# Side-chain changes in a nanobody against a BrnT family toxin

The target was a BrnT family toxin from Treponema.

Target sequence: MGKTVIHGNFEWDSDKAETNKKKHGIAFEEILPMFYSPLFWEQLDTAHSTAEETRYWGIARINGFVVVVCNYMEKKRIRIISARISTKEEERRYEEWCKQFYR

Starting nanobody, numbered sequentially like the target: QVQLQESGGGLVQAGGSLRLSCAASGTSDDINRMGWYRQAPGKEREFVATIRETGITGYADSVKGRFTISRDNAKNTVYLQMNSLKPEDTAVYYCAVWVANRYAEIYWGQGTQVTVSS

Predicted structure:
């Protein structure tokens, strides 16, 4: 494990950030605006949550183009674990979810 | 089922202030985000402000610097302090609550009217 990087209200492991950038082409610094989006969809990550550690999936469109799926924990800060481009199915479900705000 | 009780709307002169409240009840699940949206007649519902359990906030550009969102986690209550009100702020204001569970549930209040007169 690398060291914890602190970035305002956010934090992450430096080695995870490097691995994520190599694998998915996303720097964690680039996706932070999603957490301030009015259309930020959050749900419990049942597959990775334990009694000791609760994880979430966050989904939002950033920069007007790309729907990003982010795994994180929320404690004192938001700890980012991973981030990737959505699948087309995930994007479709996200867009359907967004409609409830613009009826 | 989550139930939302909104209050604090009314009629106010331009330049005045109002404070909206929304209390959530009926769940032991964590409420990870609370927020306010508004809808004027003939327009789409628009985002106003949100606040996370951690205290992280977001605001629409049209209200930045005039509105302040806050929450009392012990009471599951969110507040919107609206200062320097303008006639354009006239709308029905809706509370929204995001419950951190496996279904990513969102609950909406019934709305409270805010009317800002010239």
């Amino acid at each position: 494990m690398g060291k914890t990087v602190i970035h305002g209200n956010f934090e992450w492991d430096s080695d995870k950030a490097e691995t994520n950038k190599k694998k998915h082409g996303i720097a964690f610094e680039e996706i932070l605006p999603m957490f301030y989006s009015p259309l930020f969809w959050e749900q419990l990550d049942t597959a990775h949550s334990t009694a000791e550690e609760t994880r979430y999936w966050g989904i939002a469109r950033i920069n007007g183009f790309v729907v990003v799926v982010c795994n994180y924990m929320e404690k004192k800060r938001i700890r980012i674990i991973s981030a990737r481009i959505s699948t087309k199915e995930e994007e479709r479900r996200y867009e359907e979810w967004c409609k409830q705000f613009y009826r | 089922q989550v139930q939302l009780q909104e209050s604090g709307g009314g009629l106010v002169q331009a330049g005045g202030s109002l404070r909206l409240s929304c209390a959530a009840s009926g769940t032991s699940d964590d409420i990870n985000r609370m927020g306010w949206y508004r809808q004027a007649p003939g327009k789409e519902r628009e985002f106003v402000a949100t606040i996370r359990e951690t205290g992280i906030t977001g605001y629409a550009d049209s209200v930045k610097g005039r509105f302040t969102i806050s929450r009392d986690n012990a009471k599951n209550t969110v507040y919107l302090q609206m200062n320097s009100l303008k006639p354009e702020d006239t709308a029905v204001y809706y509370c929204a609550v995001w419950v951190a569970n496996r279904y990513a549930e969102i609950y909406w209040g019934q709305g409270t009217q805010v009317t800002v007169s010239s």

All structures and effects on binding were computed rather than measured.

## Isoleucine 106 to valine

Ile106, in the binder's CDR3 loop, packed against the target's helical residues Trp97 and Phe101. Predicted binding improved after the change to valine. Val106 kept both contacts and added the target's Gln100, so the shorter side chain may have settled more closely against the helix. This design became the baseline.

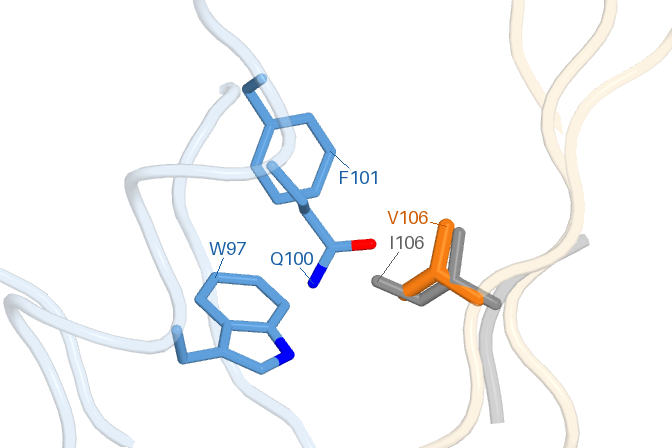
Isoleucine 106 (gray) to valine (orange), with the target's Trp97, Gln100 and Phe101 (blue). Dashes in these pictures mark polar contacts in a single prediction; a bond that most other predictions lack is treated as absent in the text.

## Glycine 58 to asparagine

Gly58, in CDR2, had no lasting contact with the target. As a result of the change, the design gained predicted affinity. Asn58 lay against the target's Tyr36 and hydrogen-bonded to its backbone, apparently putting an unused position to work. The change was carried forward.

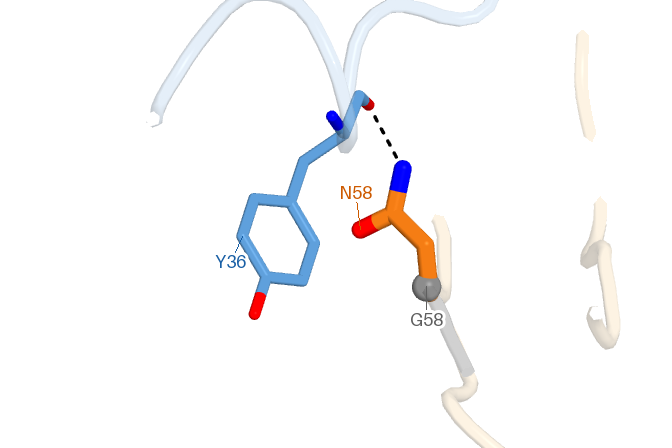
Glycine 58 to asparagine, with the target's Tyr36.

## Alanine 104 to histidine

Ala104, in CDR3, rested on the target's strand residues Trp41 and Gln43. The histidine variant showed a large loss of predicted affinity and was discarded. No reliable complex emerged, perhaps because a ring could not fit where a methyl group had been.

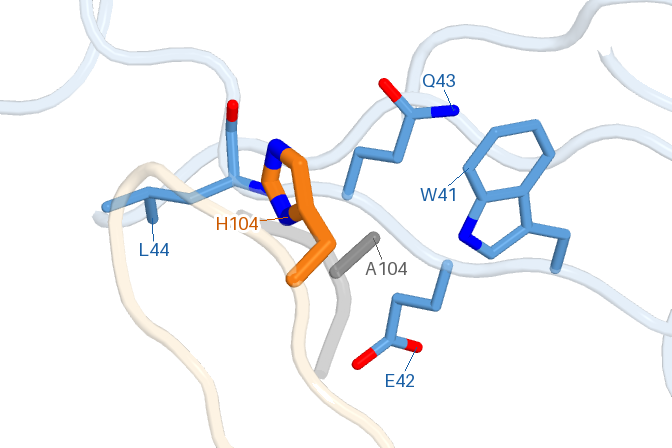
Alanine 104 to histidine, with the target's Trp41, Glu42, Gln43 and Leu44.

## Arginine 52 to glycine

Arg52, in CDR2, formed salt bridges with the target's Glu42 and Glu74 and packed against its Ile78. The change was a severe setback for predicted binding, and the baseline stood. The binder could no longer be placed with confidence, probably because glycine offered neither charge nor packing surface.

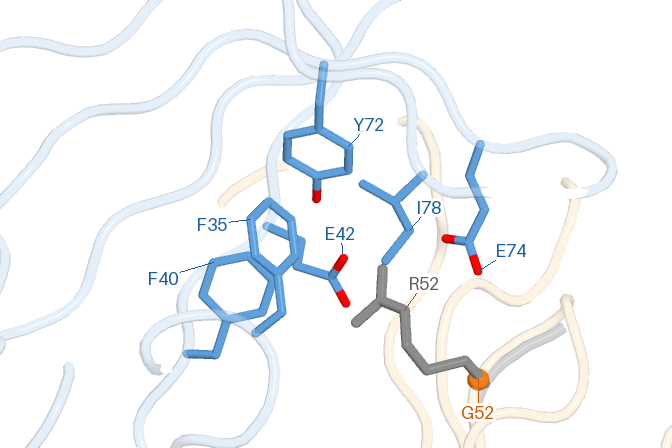
Arginine 52 to glycine, laid onto the baseline pose, with target residues including Glu42, Glu74 and Ile78.

## Threonine 57 to isoleucine

Thr57, in CDR2, only grazed the target's Tyr36. With isoleucine here, predicted binding fell steeply, and the change was dropped. The backbone of Ile57 hydrogen-bonded to the target's Asn9, but the binder's Tyr37 and Phe47 lost the target's Pro38, and its Ile56 moved off the target's Ile78. A peripheral change seemed to have shifted the whole binder.

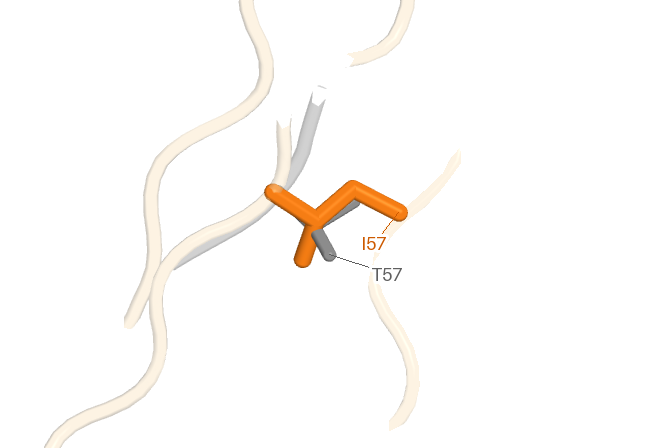
Threonine 57 to isoleucine, with the old binder laid onto the new pose and no target residue near enough to draw.

## Asparagine 101 to phenylalanine

The binder's Asn101, in CDR3, shared a backbone-to-backbone hydrogen bond with the target's Leu44. Predicted binding was much weaker after the change, which was rejected. No dependable pose was found; the bulky ring may have kept the loop from the target's strand.

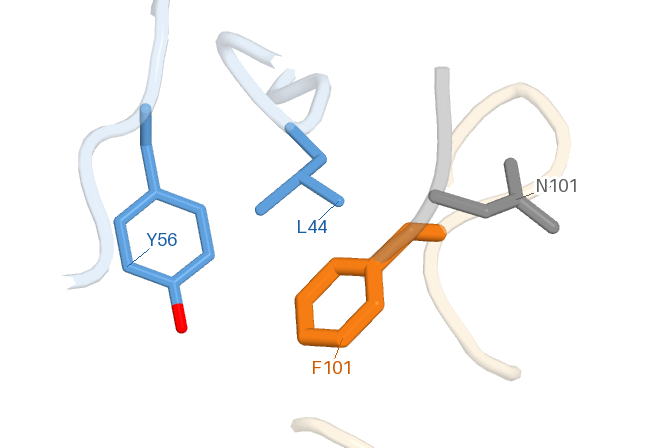
Asparagine 101 to phenylalanine, with the target's Leu44 and Tyr56.

## Asparagine 101 to proline

The same asparagine, backbone-bonded to the target's Leu44, was next changed to proline. The design lost predicted affinity as a result and was set aside. Pro101 merely brushed Leu44, the binder's Arg102 lost its backbone bond to the target's Gln43, and the binder's Arg45 approached the like-charged target Arg103. Proline's rigid ring probably distorted the loop.

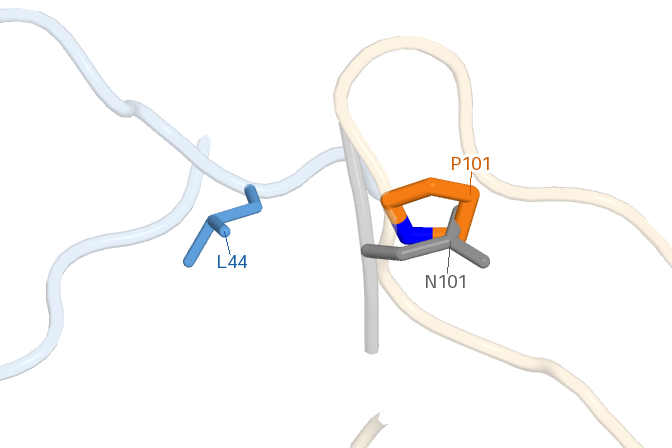
Asparagine 101 to proline, with the target's Leu44.

## Alanine 104 to glycine

Ala104, lying on the target's Trp41 and Gln43, was changed to glycine. This variant gained predicted affinity and became the baseline. The backbone of Gly104 hydrogen-bonded to the target's Trp41 and Trp97, and that of the neighboring Tyr103 also bonded to Trp41. Removing the methyl group likely let the loop draw closer, consistent with the result for histidine.

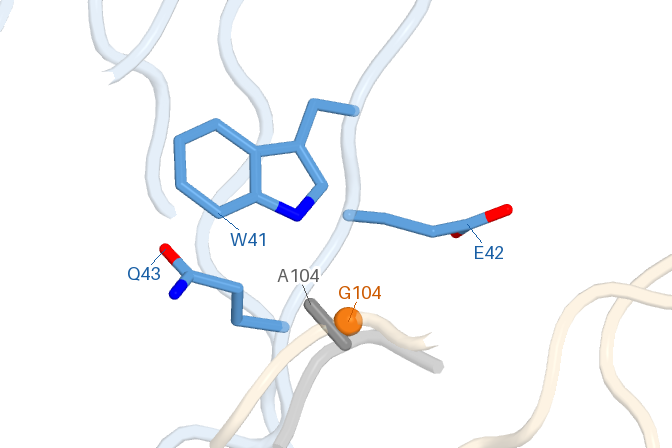
Alanine 104 to glycine, with the target's Trp41, Glu42 and Gln43.

## Alanine 100 to methionine

Ala100, in CDR3, lightly touched the target's Leu44 and Tyr56. The change was a setback for predicted binding and was not kept. Met100 packed against the target's Glu42 and Tyr56, but the binder's Asn32 stopped packing on Glu42 and its Arg102 lost the bond to Gln43. The longer side chain may have displaced its neighbors.

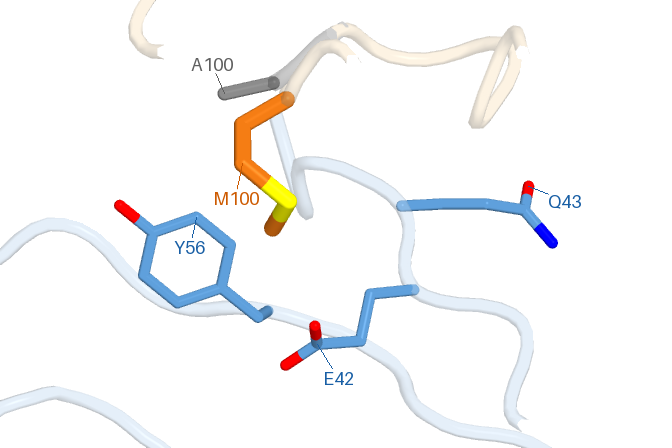
Alanine 100 to methionine, with the target's Glu42, Gln43 and Tyr56.

## Asparagine 101 to aspartate

Asn101 still paired with the backbone of the target's Leu44. When it became aspartate, predicted binding went down, so asparagine stayed. The backbone bond survived, and only the packing of the binder's Asn32 on the target's Glu42 was lost. The contacts explained little, though a negative charge may be unwelcome near that glutamate.

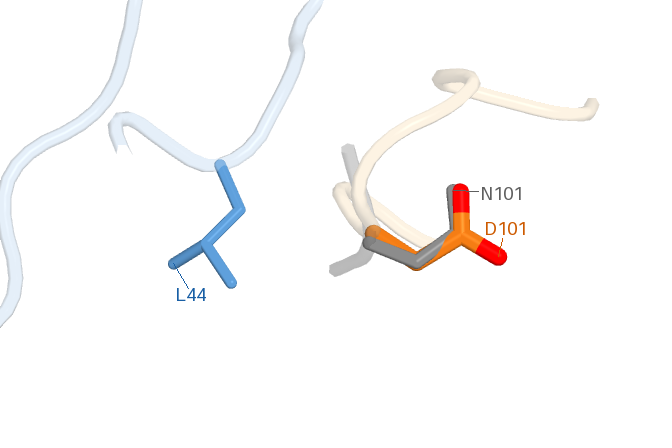
Asparagine 101 to aspartate, with the target's Leu44.

## Arginine 33 to proline and arginine 52 to lysine

Arg33, in CDR1, packed on the target's Phe40, bonded to its backbone and formed a salt bridge with Glu42. Arg52 bridged the target's Glu42 and Glu74. Predicted binding was greatly reduced after the two changes, and neither was kept. No credible pose remained. Proline removed a charge and lysine lacks arginine's broad hydrogen-bonding group, so either could have been responsible.

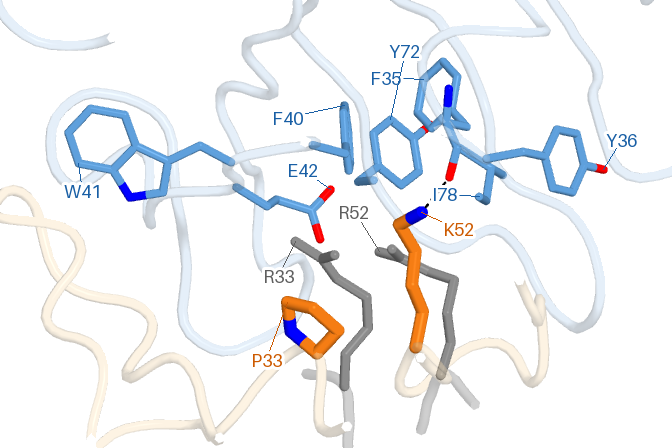
Arginine 33 to proline and arginine 52 to lysine, with target residues including Phe40, Glu42 and Ile78.

## Threonine 54 to asparagine and tryptophan 98 to phenylalanine

Thr54, in CDR2, packed against and hydrogen-bonded to the target's Glu74, while Trp98, in CDR3, packed on the target's Phe101. Together the changes raised predicted affinity, and both entered the baseline. Asn54 held Glu74 through its backbone and also bonded to the backbone of the target's Lys75 and Lys76. Phe98 touched the target's Trp97 as well as Phe101. Both plausibly helped, but their contributions could not be separated.

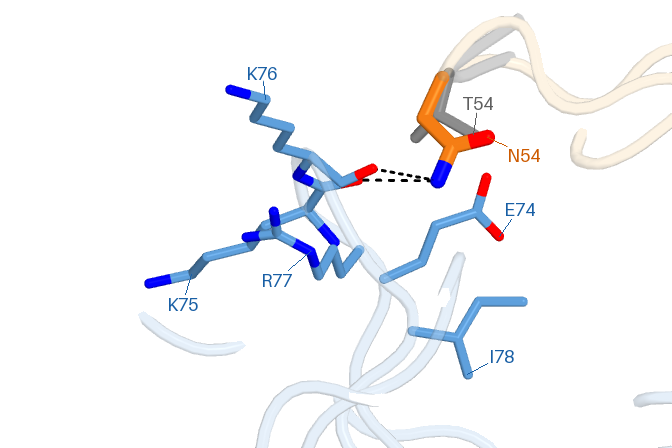
Threonine 54 to asparagine, with the target's Glu74, Lys75, Lys76, Arg77 and Ile78.

## Arginine 102 to phenylalanine

Arg102, in CDR3, bonded to the target's Gln43 through its backbone. The phenylalanine variant roughly matched the baseline in predicted affinity and was not adopted. Phe102 made the same bond, suggesting that the side chain mattered little.

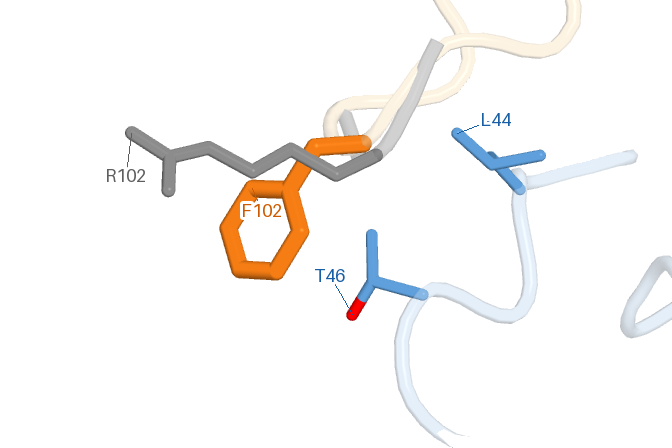
Arginine 102 to phenylalanine, with the target's Leu44 and Thr46.

## Asparagine 101 to alanine

Asn101, with its backbone bond to the target's Leu44, was changed to alanine. The change was about neutral for predicted binding, and the baseline remained. Ala101 scarcely reached Leu44, and the binder's Arg102 and Gly104 lost bonds to the target's Gln43 and Trp41. New contacts, from the binder's Asn32 to the target's Tyr56 and from Ala100 to Gln43, may have compensated. The Leu44 bond thus appeared dispensable.

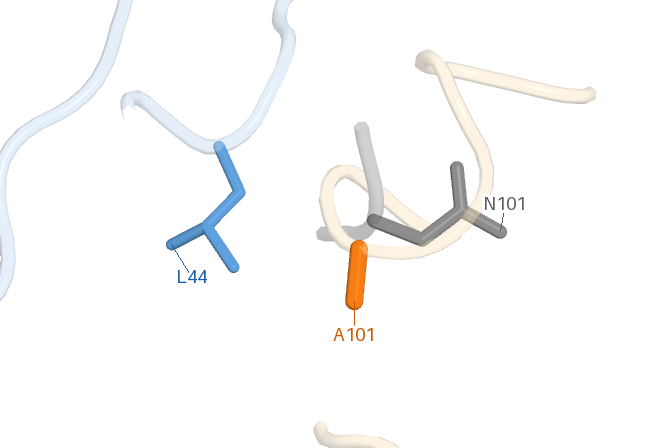
Asparagine 101 to alanine, with the target's Leu44.

## Arginine 52 to histidine

Arg52 bridged the target's Glu42 and Glu74 and packed on Glu74 and Ile78. With histidine in its place, predicted binding dropped sharply, so arginine was retained. His52 only skimmed the target's Glu42 and Met73, and the binder's Arg33 lost its own salt bridge to Glu42. Short and mostly uncharged, histidine probably could not link the two glutamates.

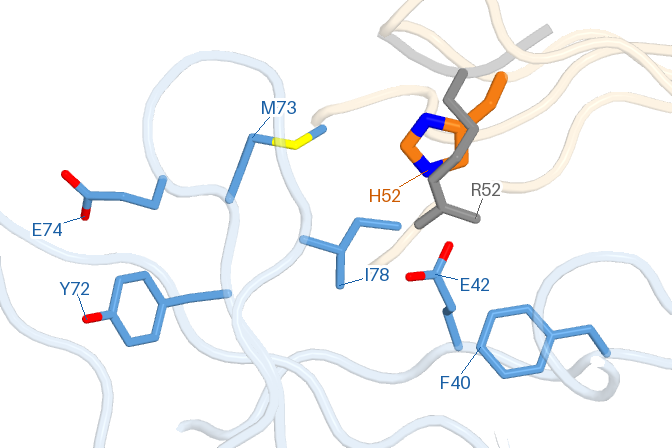
Arginine 52 to histidine, with target residues including Glu42, Met73 and Glu74.

## Asparagine 58 to serine and valine 106 to leucine

Asn58 packed on and bonded to the target's Tyr36, and Val106 lay against the target's Trp97 and Gln100. Predicted binding was essentially unchanged afterward, and the baseline was kept. Ser58 preserved both interactions with Tyr36. Leu106 added the target's Phe101, while the binder's Trp108 lost a hydrogen bond to Gln100. Both changes may have been tolerated, or their effects may have canceled.

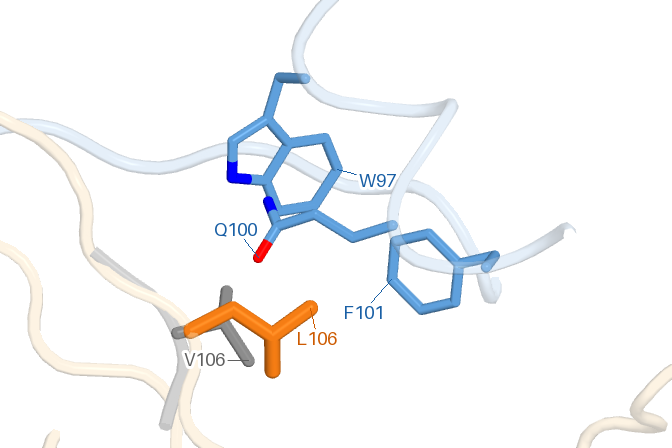
Valine 106 to leucine, with the target's Trp97, Gln100 and Phe101.

## Arginine 52 to methionine and isoleucine 56 to leucine

Arg52 paired with the target's Glu42 and Glu74, and Ile56, also in CDR2, packed on the target's Asn9 and Ile78. The changes cost much predicted affinity and were discarded. Met52 touched Ile78 but made no salt bridges, and Leu56 traded Ile78 for the target's Tyr36. The missing charge was a likely cause, although leucine was never tested alone.

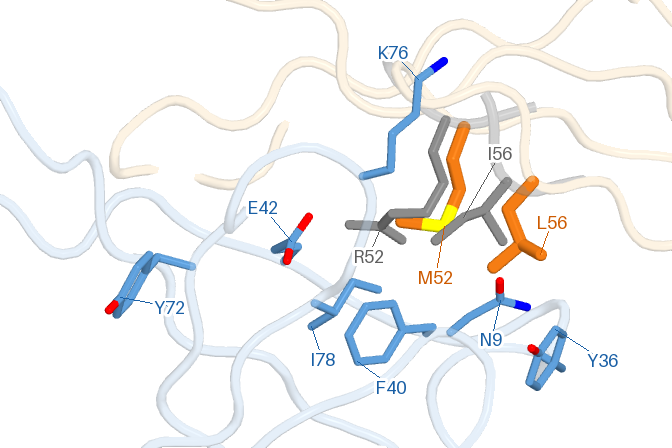
Arginine 52 to methionine and isoleucine 56 to leucine, with target residues including Asn9, Tyr36, Glu42 and Ile78.

## Asparagine 58 to aspartate

Asn58 rested on the target's Tyr36 and bonded to its backbone. The aspartate variant suffered a large loss of predicted affinity and was rejected. Asp58 kept the packing but not the bond. Unlike asparagine or serine, aspartate cannot donate a side-chain hydrogen bond, and it may have placed a negative charge beside a backbone carbonyl.

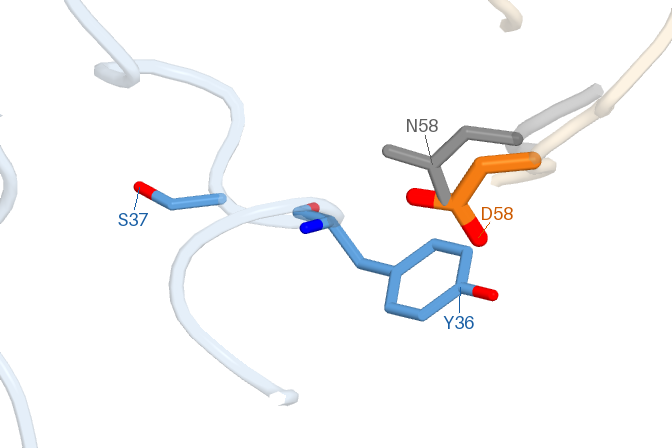
Asparagine 58 to aspartate, with the target's Tyr36 and Ser37.

## Arginine 52 to phenylalanine and asparagine 101 to aspartate

Arg52 held the target's Glu42 and Glu74, and Asn101 paired with the backbone of the target's Leu44. The two changes were a major setback for predicted binding and were not kept. Phe52 packed against the target's Phe40, Met73 and Ile78 without salt bridges, while Asp101 kept its backbone bond. Aspartate alone had been unfavorable in an earlier baseline, and losing arginine probably deepened the loss.

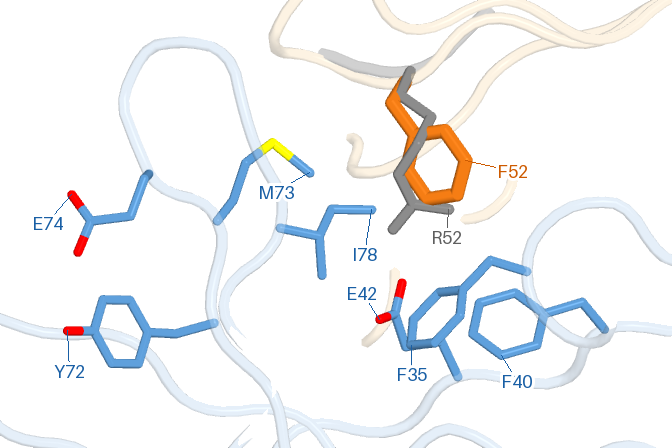
Arginine 52 to phenylalanine, with target residues including Phe40, Glu42, Met73, Glu74 and Ile78.

## The resulting design and the target's preferences

The best design carried Asn54, Asn58, Phe98, Gly104 and Val106. It was predicted to bind far better than the starting nanobody, with a confidently modelled interface.

Its sequence: QVQLQESGGGLVQAGGSLRLSCAASGTSDDINRMGWYRQAPGKEREFVATIRENGITNYADSVKGRFTISRDNAKNTVYLQMNSLKPEDTAVYYCAVFVANRYGEVYWGQGTQVTVSS

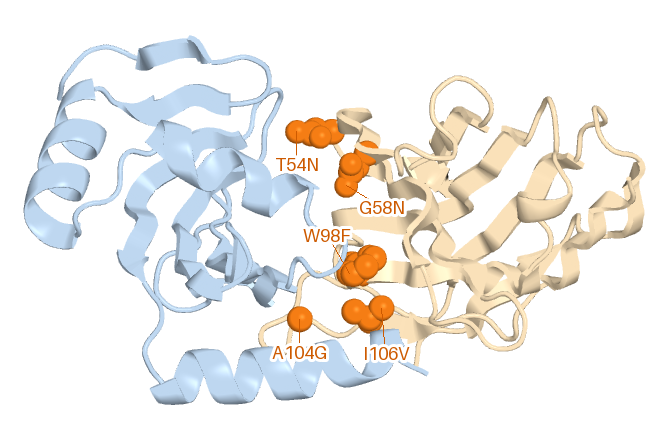
The final complex, with the target pale blue, the binder pale orange and the changed side chains as orange spheres.

The predictions favored arginines at binder positions 33 and 52, facing the target's Glu42 and, for Arg52, Glu74. Every design that replaced Arg52 fared far worse. Nearby, they favored neutral hydrogen-bond donors: asparagine at 58 for the backbone of the target's Tyr36, and asparagine at 54, tested only alongside Phe98, for the loop at Lys75 and Lys76.

Along the target's strand from Trp41 to Leu44, CDR3 bound mainly through its backbone. The predictions favored glycine at 104, alanine at 100 and a small uncharged residue at 101, whereas 102 tolerated an aromatic ring. The target's Trp97 and Phe101 suited hydrophobic partners, with Phe98 and Val106 working beside the framework's Tyr37 and Trp108. The binder's Tyr37 and Phe47 also held the target's Pro38.

The predictions argued against bulk at binder positions 100, 101 and 104, proline at 101, aspartate at 58 or 101, and isoleucine at 57.